The target is an Arm DNA-binding domain-containing protein from Pseudomonadota: MLTNLALKALKPEPKPYKKSDGGGLFILVEANGSKLWRFTYRHKGKQKLLSGGRFPQVSLVEARAWREMMKHQLALGLDPSEERRKEAEATSVGEGSSFEDVAREWLEARMLS

The starting binder is a nanobody, numbered sequentially along its chain: QVQLQESGGGLVQAGGSLRLSCAASGSSIIYRAMGWYRQAPGKEREFVATISLVGRTNYADSVKGRFTISRDNAKNTVYLQMNSLKPEDTAVYYCAVGGLGPWSSRGSYVYWGQGTQVTVSS

Predicted starting complex, target first:
Amino acid sequence: MLTNLALKALKPEPKPYKKSDGGGLFILVEANGSKLWRFTYRHKGKQKLLSGGRFPQVSLVEARAWREMMKHQLALGLDPSEERRKEAEATSVGEGSSFEDVAREWLEARMLS
Amino acid sequence: QVQLQESGGGLVQAGGSLRLSCAASGSSIIYRAMGWYRQAPGKEREFVATISLVGRTNYADSVKGRFTISRDNAKNTVYLQMNSLKPEDTAVYYCAVGGLGPWSSRGSYVYWGQGTQVTVSS
């Protein structure tokens, strides 16, 4: 159970270290001073880990909401890592392409009728 | 897969109000950031408003105090209330939905609506 005050007070050490917020959520403090959100869980007998961005850009409240999202996915029998990967693949068609291009193509198809 | 259906656009006189709606289907938005962008003819798409998965909002300076983004997770819908409209608000408005993650920034929208036209006459 972290607080915003405790997170701000965390200082880098020669070796990376972590501080837990419970439920699989923790902050990783790297030697360079970066504070990185992580979520660990088990799925079908395997230990897994997901990255959740950087504190304070991702706030404690946001990281906790992210944990609840992943717990909900797990409760539905989904693997949070797999869901993130599937979405990234489905929406990364043409990495140089904007999402706008896909939306425009969709609109044009409708207007041809 | 998330599909977005926008509504509420139209023609309105300067000083008037409109409320845009964006209904999502295919996945719950409860854990996703949502946003509104707009594009006027001949201009680049610009950020209008975003609301994080925990309800934290951000606005472009040009719309602060006039526009309000909100969400109704039970209806899987995001709204943009636009008040004190000006001719320079004329644009196609796009709804956007963030990817899976704790994203609160303007930057990670992976699903987009087809847009709804807002025209503000003087």

Nothing here has been measured; every structure and outcome is a computed prediction.

Does L53G/S108Q disrupt the binder's association with the target? No, the model predicts stronger association, and this becomes the baseline, the best design so far. Glycine in CDR2 gives up Leu53's packing on target Ala65, while CDR3 position 108 makes no steady contact before or after. The pose shifts, and binder Leu100 gains packing on target Met70 and Gln73 and a backbone hydrogen bond to Trp66. Removing bulk may let CDR3 settle better.

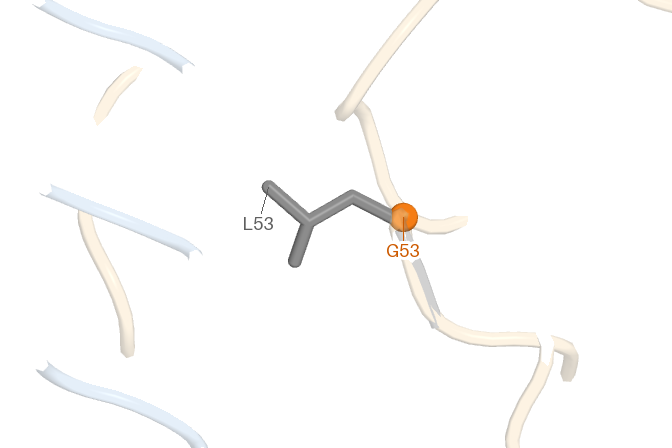
L53G, with the old binder laid onto the new pose, shows the old side chain in gray and the new in orange; target residues, blue in these close-ups, are too distant to appear. Only one of the repeated predictions is pictured each time, with dashes for its possible hydrogen bonds; a bond that most other predictions lack is treated as absent in the text.

Is binding lost with I30D/Y31R/G107Q/V110F? Yes, predicted binding falls steeply, and no reliable pose emerges. In the baseline, CDR1's Ile30 grazes target His72 and Tyr31 lies against Glu68 and Met69; in CDR3, Gly107 has no steady partner and Val110 rests on Thr91. Putting charges where CDR1 had hydrophobic and aromatic groups may hurt, but the mutations cannot be separated.

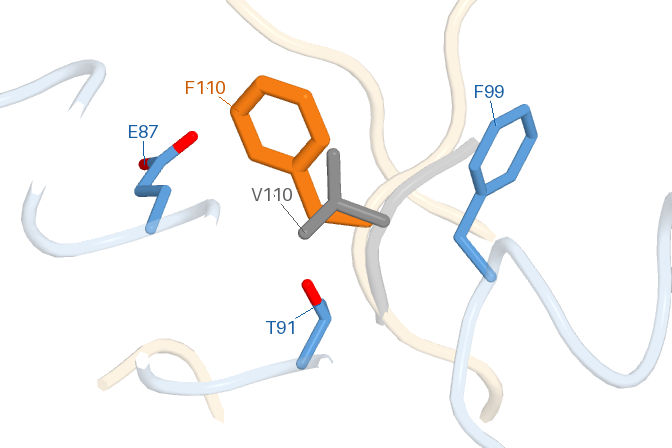
V110F, with the variant laid onto the earlier pose, appears near target Glu87, Thr91 and Phe99.

Relative to the baseline, would G53F/W103F be expected to raise or lower binding? Lower it greatly, most likely. The binder cannot be placed with confidence. Phenylalanine puts a large ring where the first step removed a side chain, and it also replaces CDR3's Trp103, which packs against target Gly52 and Arg84. Either change could be responsible.

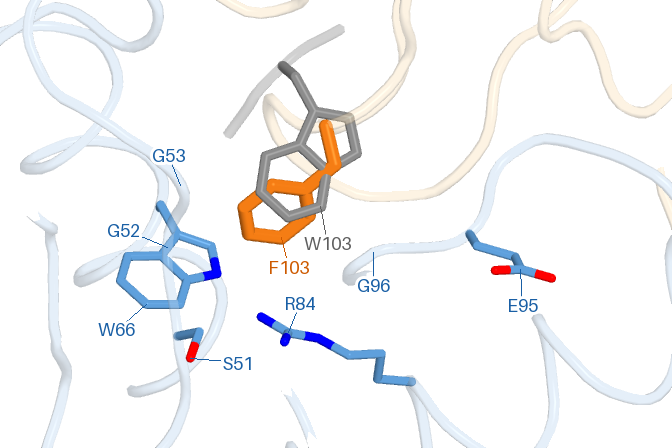
W103F is shown with target residues including Gly52, Trp66 and Arg84.

Does binding survive G53L/Q108E intact? No, it is predicted to weaken. Binder Leu53 regains its contact with target Ala65, and Glu108, like the glutamine before it, has no steady partner. The pose shifts, bringing binder Arg45 onto target Phe99 and binder Tyr111 onto Thr91. The added contacts bring no net benefit, consistent with position 53 preferring to stay small, although the new charge may matter too.

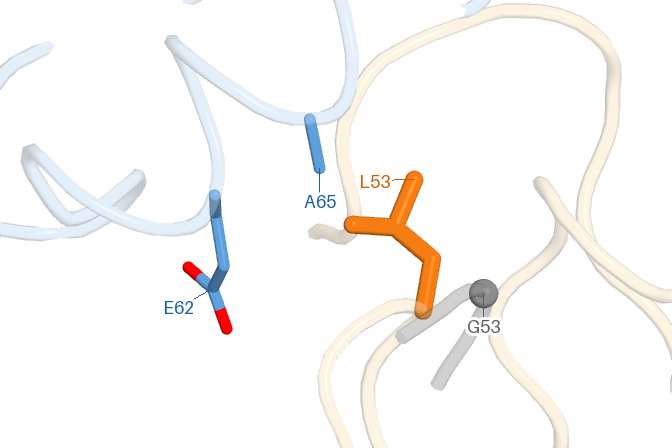
G53L is shown beside target Glu62 and Ala65.

Does L100K/V110I disrupt association with the target? Yes, severely in the prediction, which yields no dependable pose. Binder Leu100 sits among target Met69, Met70, Gln73, Glu83, Arg84 and Glu87. Despite the glutamates, this site probably needs a nonpolar group against the methionines, and burying lysine's charge is costly. Enlarging binder Val110, which leans on target Thr91, is the milder change chemically.

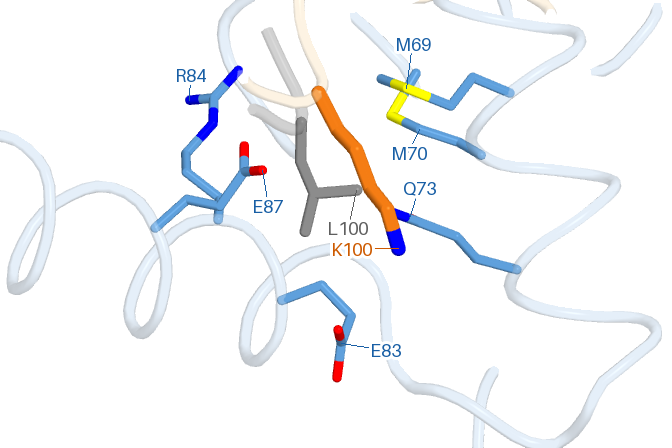
L100K is shown among target Met69, Met70, Gln73, Glu83, Arg84 and Glu87.

Is binding lost with I30T/V110Y? Yes, modelled binding declines. Binder Thr30 loses isoleucine's faint touch on target His72. Binder Tyr110 leaves Thr91 for target Val93, Ser97, Ser98 and Phe99, hydrogen bonding to the backbone of the last two, and other binder residues gather on Phe99. However, the shifted pose takes binder Leu100 off target Met70, so the new patch may come at the central site's expense.

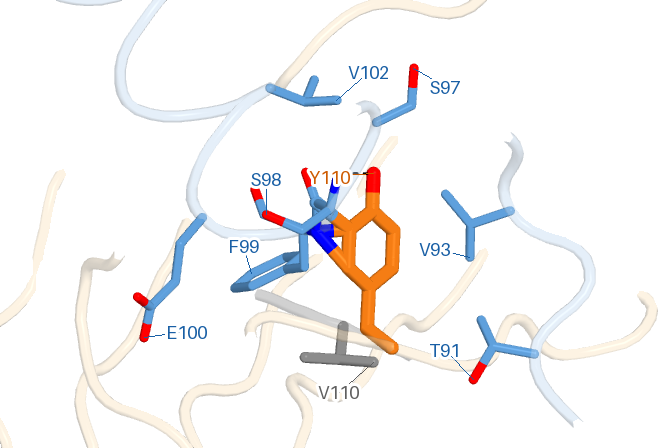
V110Y is shown with target residues including Val93, Ser97, Ser98 and Phe99.

Would L100F/R106D be expected to raise or lower binding against the baseline? Lower it sharply, most likely, with no convincing pose left. A rigid ring replaces the closely surrounded binder Leu100, and the charge is reversed at binder Arg106, which only brushes target Gln57 and Val58. Aspartate could be unwelcome on a target face rich in glutamates, but this step cannot divide the blame.

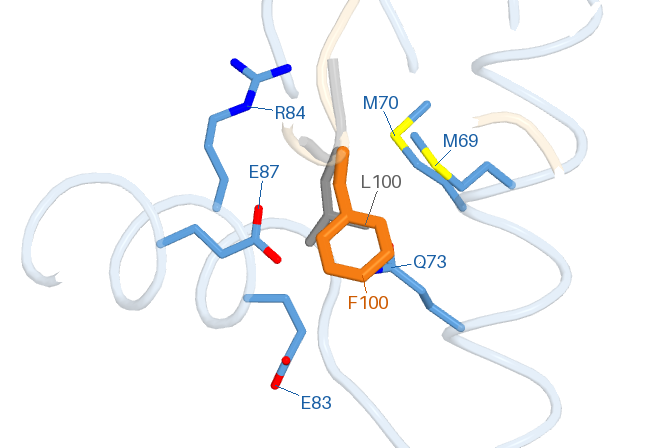
L100F is shown among target Met69, Met70, Gln73, Glu83, Arg84 and Glu87.

Does binding come through L100F/Q108H intact? No, the model has it weakening. In a shifted pose, binder Phe100 keeps the backbone hydrogen bond to target Trp66 but loses leucine's packing on Met70 and Arg84, suggesting that a flat ring fits less well than a branched chain. Binder His108 merely skims target Ser97. The milder decline hints that R106D adds to the damage in the previous step.

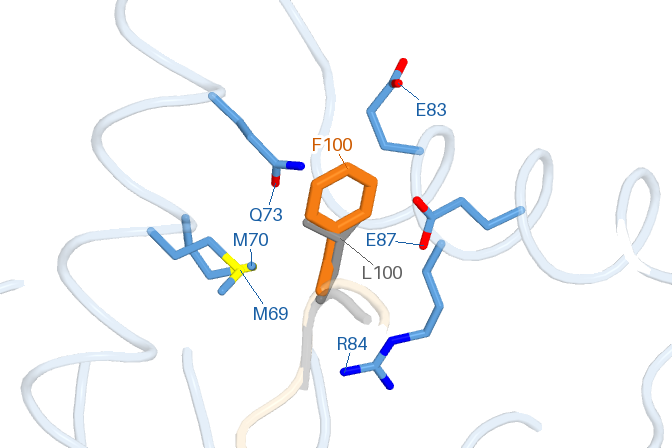
L100F is drawn with target residues including Met69, Met70 and Arg84.

Does I30V/W103F disrupt the binder's association with the target? No, association is predicted to improve, and both mutations enter the baseline. As the pose shifts, binder Val30 packs against target His72, which isoleucine only grazed. Binder Phe103 gives up tryptophan's contacts with target Gly52 and Arg84 and lightly touches Glu62. Since W103F is tolerated here, G53F becomes the likelier cause of the third step's decline.

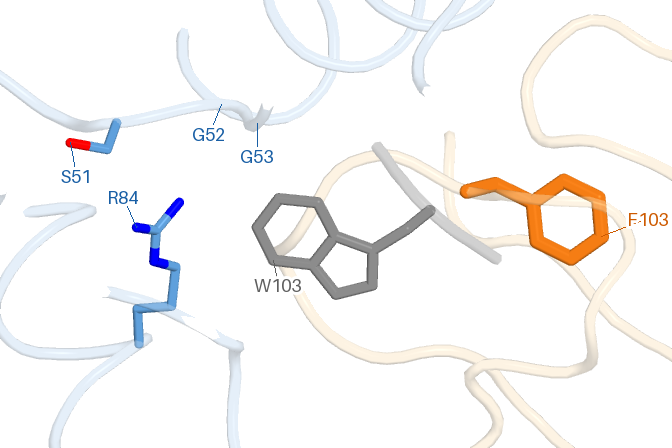
W103F is shown near target Ser51, Gly52, Gly53 and Arg84.

Is binding lost with S28A/Y31K/G99Y/G101R? Yes, predicted binding drops heavily and the pose becomes uncertain. In CDR1, alanine removes the hydroxyl of Ser28, which hydrogen bonds to target His72, and lysine replaces the Tyr31 ring lying on Glu68, Met69 and His72. In CDR3, large side chains replace the glycines flanking Leu100, both close to target Met69, and may crowd the loop.

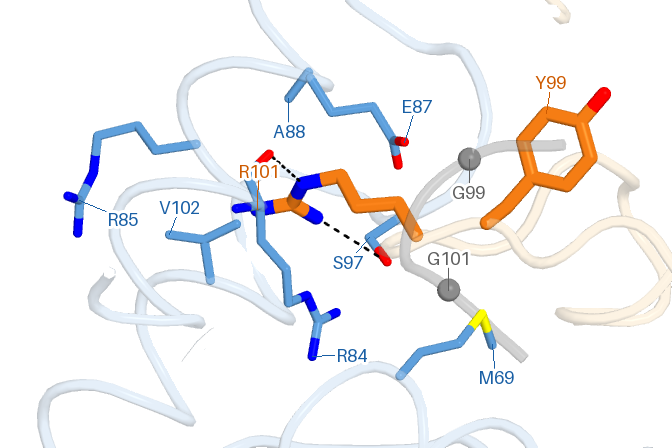
G101R and G99Y are shown with target residues including Met69, Arg84 and Glu87.

Compared with the baseline, should G53F/G101N raise or lower binding? Lower it by a wide margin, the model suggests. The binder adopts a different pose, with Phe53 against target Glu62 and Ala65, and Asn101 against Arg84, where the glycines made little or no contact. Every variant that puts bulk back at position 53 fares worse, so the ring plausibly pushes the binder out of place; asparagine's share is unclear.

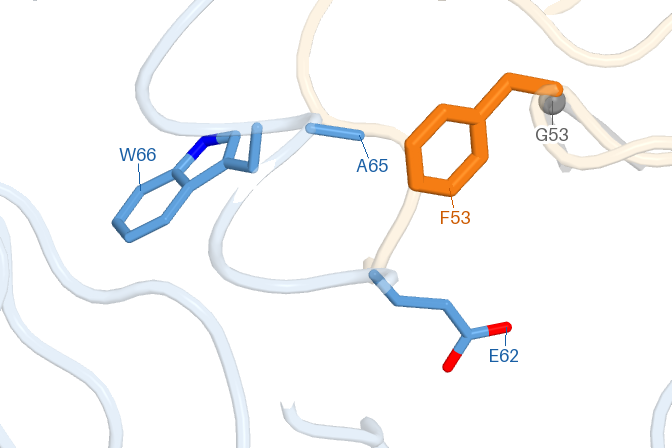
G53F, with the old binder laid onto the new pose, appears beside target Glu62, Ala65 and Trp66.

Does binding survive R32V/G101L/P102L/S104F intact? No, it is predicted to weaken drastically, without a trustworthy pose. Valine cannot make binder Arg32's salt bridge to target Glu87. Binder Pro102, which nestles against target Gly52, Val58 and Trp66, loses its loop-stiffening ring, while the small, lightly engaged Gly101 and Ser104 become bulky. The added hydrophobic surface apparently cannot make up for these changes.

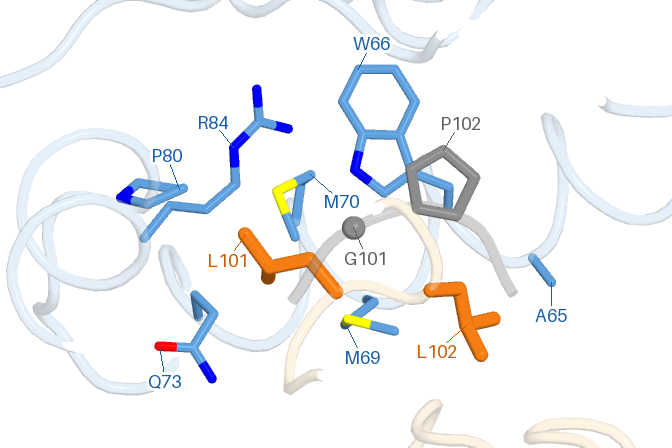
P102L and G101L, with the variant laid onto the earlier pose, appear among target residues including Trp66, Met69 and Arg84.

Does R56S/G101P/S105H/Y111D disrupt association? Yes, the predicted loss is large, and no pose is well supported. Binder Arg56, Gly101 and Ser105 touch the target only lightly, but binder Tyr111 both packs on and hydrogen bonds to target Glu87. Aspartate would set a negative charge near that glutamate, and proline at 101 could also bend CDR3 out of shape.

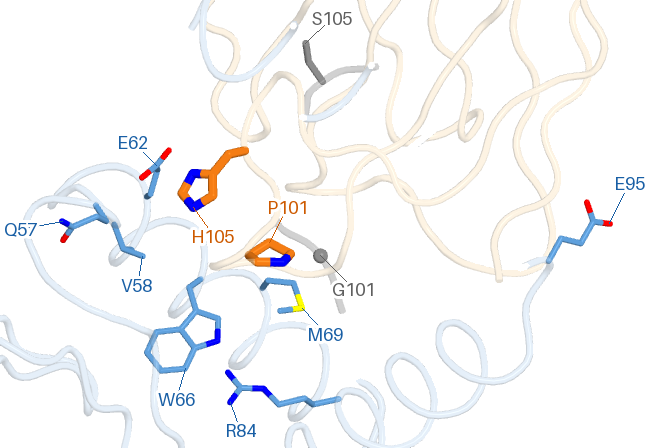
G101P and S105H are shown with target residues including Glu62, Trp66 and Arg84.

Is binding lost with A33P/T50N/V54I/G101Q? No, the model predicts a gain, and all four mutations join the baseline. Binder positions 33 and 50 have no steady target contact before or after, and Ile54 packs on target Ala65 as valine did. In the shifted pose, binder Gln101 packs against and hydrogen bonds to target Arg84, where glycine only brushed nearby residues. A long, neutral amide suits an arginine partner, though its contribution is not isolated.

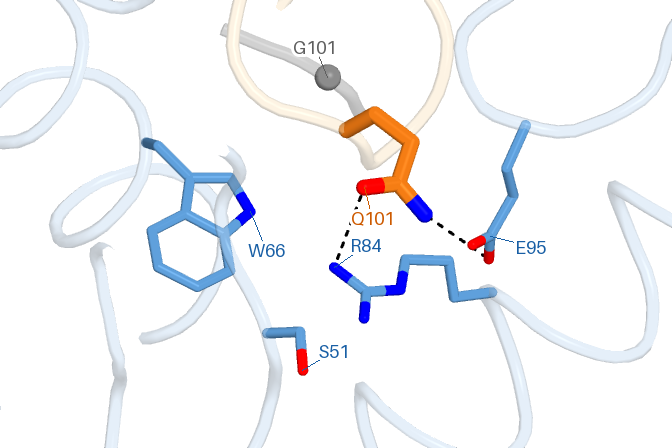
G101Q is shown with target Ser51, Trp66, Arg84 and Glu95.

Relative to this baseline, would L100F/Q101G be expected to raise or lower binding? Lower it considerably, most likely. Binder Phe100 again misses target Met70 and Arg84, and this time loses the backbone hydrogen bond to Trp66. Binder Gly101 cannot keep glutamine's hydrogen bond, so both positions loosen their hold on Arg84. The bond between binder Ser28 and target His72 also disappears.

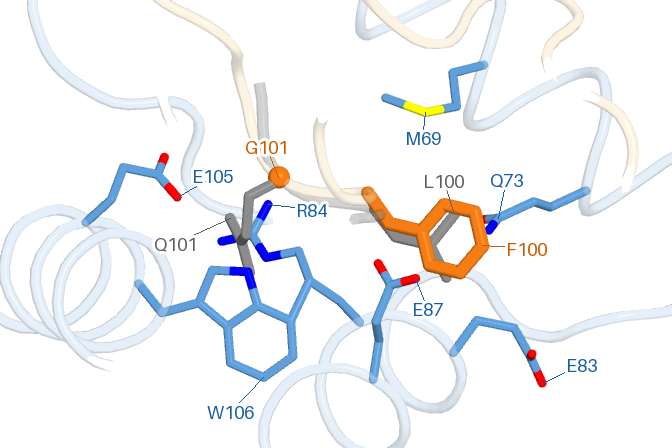
L100F and Q101G are shown with target residues including Met69, Arg84 and Glu87.

Does binding stay intact with Q101G/F103R? No, the computed binding weakens. Binder Gly101 again forfeits the hydrogen bond and close packing with target Arg84. Binder Arg103 only grazes target Glu62 and Glu95, forming no salt bridge, and the shifted pose pulls binder Arg56 off target Val61. Both returns to glycine fare worse, which supports a role for Gln101 without proving it.

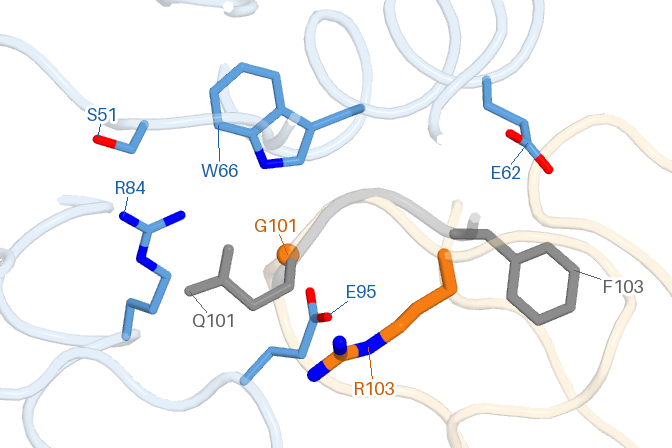
Q101G and F103R are shown with target residues including Glu62, Arg84 and Glu95.

Does S52R/G99R/P102I/Y111K disrupt the binder's association with the target? Yes, strongly, according to the model, which cannot settle on a pose. Arginines replace binder Ser52, which has no steady contact, and Gly99, which lies near target Met69 and Glu87. The binder also loses Pro102's fit against target Trp66 and Tyr111's ring on Glu87 and Thr91. Positive charge seems a poor substitute for shape, even beside a glutamate.

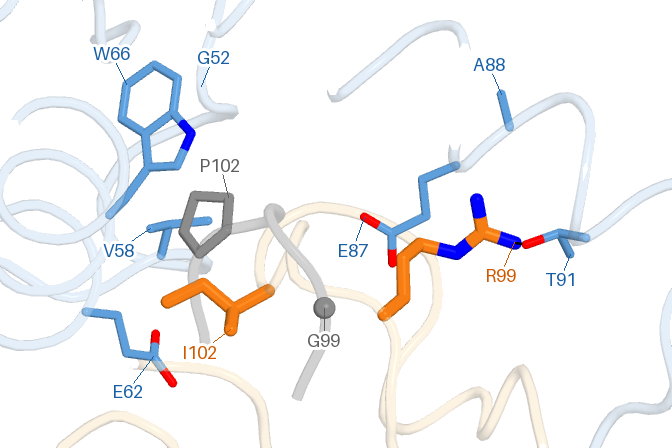
P102I and G99R are shown with target residues including Val58, Trp66 and Glu87.

Is binding lost with L100Q/Y109W? Yes, predicted binding declines steeply. Binder Gln100 adds hydrogen bonds to target Gln73, Glu87 and the Glu83 backbone, but loses packing on Met70, Gln73 and Arg84. Neither aromatic residue at binder position 109 contacts the target steadily. The pose shifts and binder Tyr111 loses its hydrogen bond to Glu87. Polar bonds probably fail to repay the loss of leucine's nonpolar fit.

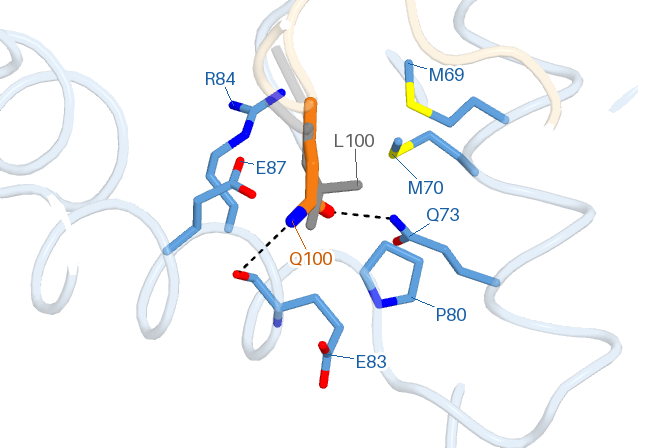
L100Q is shown among target residues including Met70, Gln73, Glu83 and Glu87.

Against the baseline, would Y31L/G107R be expected to raise or lower binding? Lower it, most likely. Binder Leu31 keeps tyrosine's partners, target Glu68, Met69 and His72, while binder Arg107 gains a faint contact with Thr91. Yet the pose shifts, and CDR2's Ile54 and Arg56 come away from target Ala65 and Val61. The local contacts do not reveal which mutation causes this.

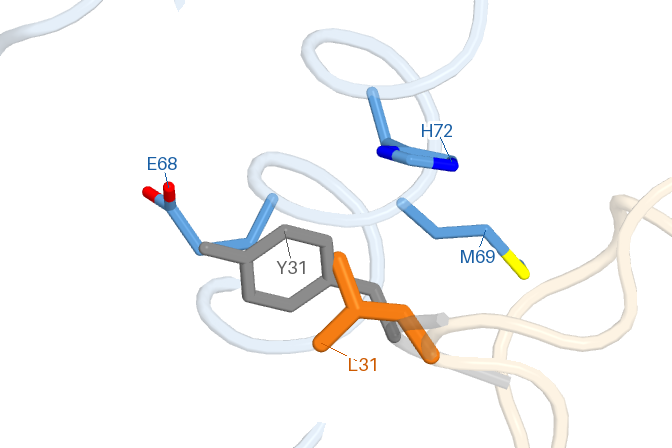
Y31L is shown against target Glu68, Met69 and His72.

The best design overall comes from the fourteenth step and carries I30V/A33P/T50N/L53G/V54I/G101Q/W103F/S108Q. It is predicted to bind far better than the starting nanobody, with moderate confidence in the modelled interface.

Its sequence is: QVQLQESGGGLVQAGGSLRLSCAASGSSIVYRPMGWYRQAPGKEREFVANISGIGRTNYADSVKGRFTISRDNAKNTVYLQMNSLKPEDTAVYYCAVGGLQPFSSRGQYVYWGQGTQVTVSS

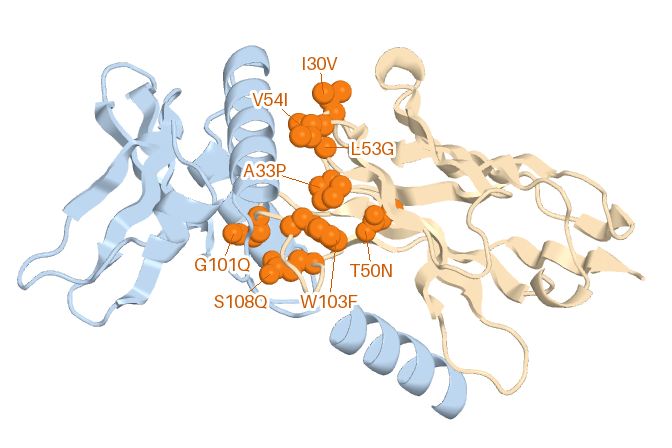
The final complex shows the target in pale blue, the binder in pale orange and the side chains that differ from the start as orange spheres.

The predictions favor a binder centered on CDR3, with a branched, nonpolar Leu100 between the target helix carrying Met69, Met70 and Gln73 and the one carrying Glu83, Arg84 and Glu87. Beside it, they favor a neutral amide, Gln101, reaching target Arg84, and a compact Pro102 against Gly52, Val58 and Trp66. Target Glu87 is met by a positive charge from binder Arg32 and an aromatic hydrogen bond donor, Tyr111.

Along the first of those helices, the favored CDR1 offers target His72 a hydroxyl at position 28 and a small hydrophobe at 30, and lays a tyrosine at 31 across Glu68 and Met69. CDR2 does best with glycine at 53 and an aliphatic residue at 54 against target Ala65.

The predictions argue against bulk at binder positions 53 and 99, aromatic, polar or charged replacements for Leu100, and giving up Pro102 or Tyr111, although every such result comes from combined mutations. Extra contacts do not appear to pay when they come with a looser fit around Leu100.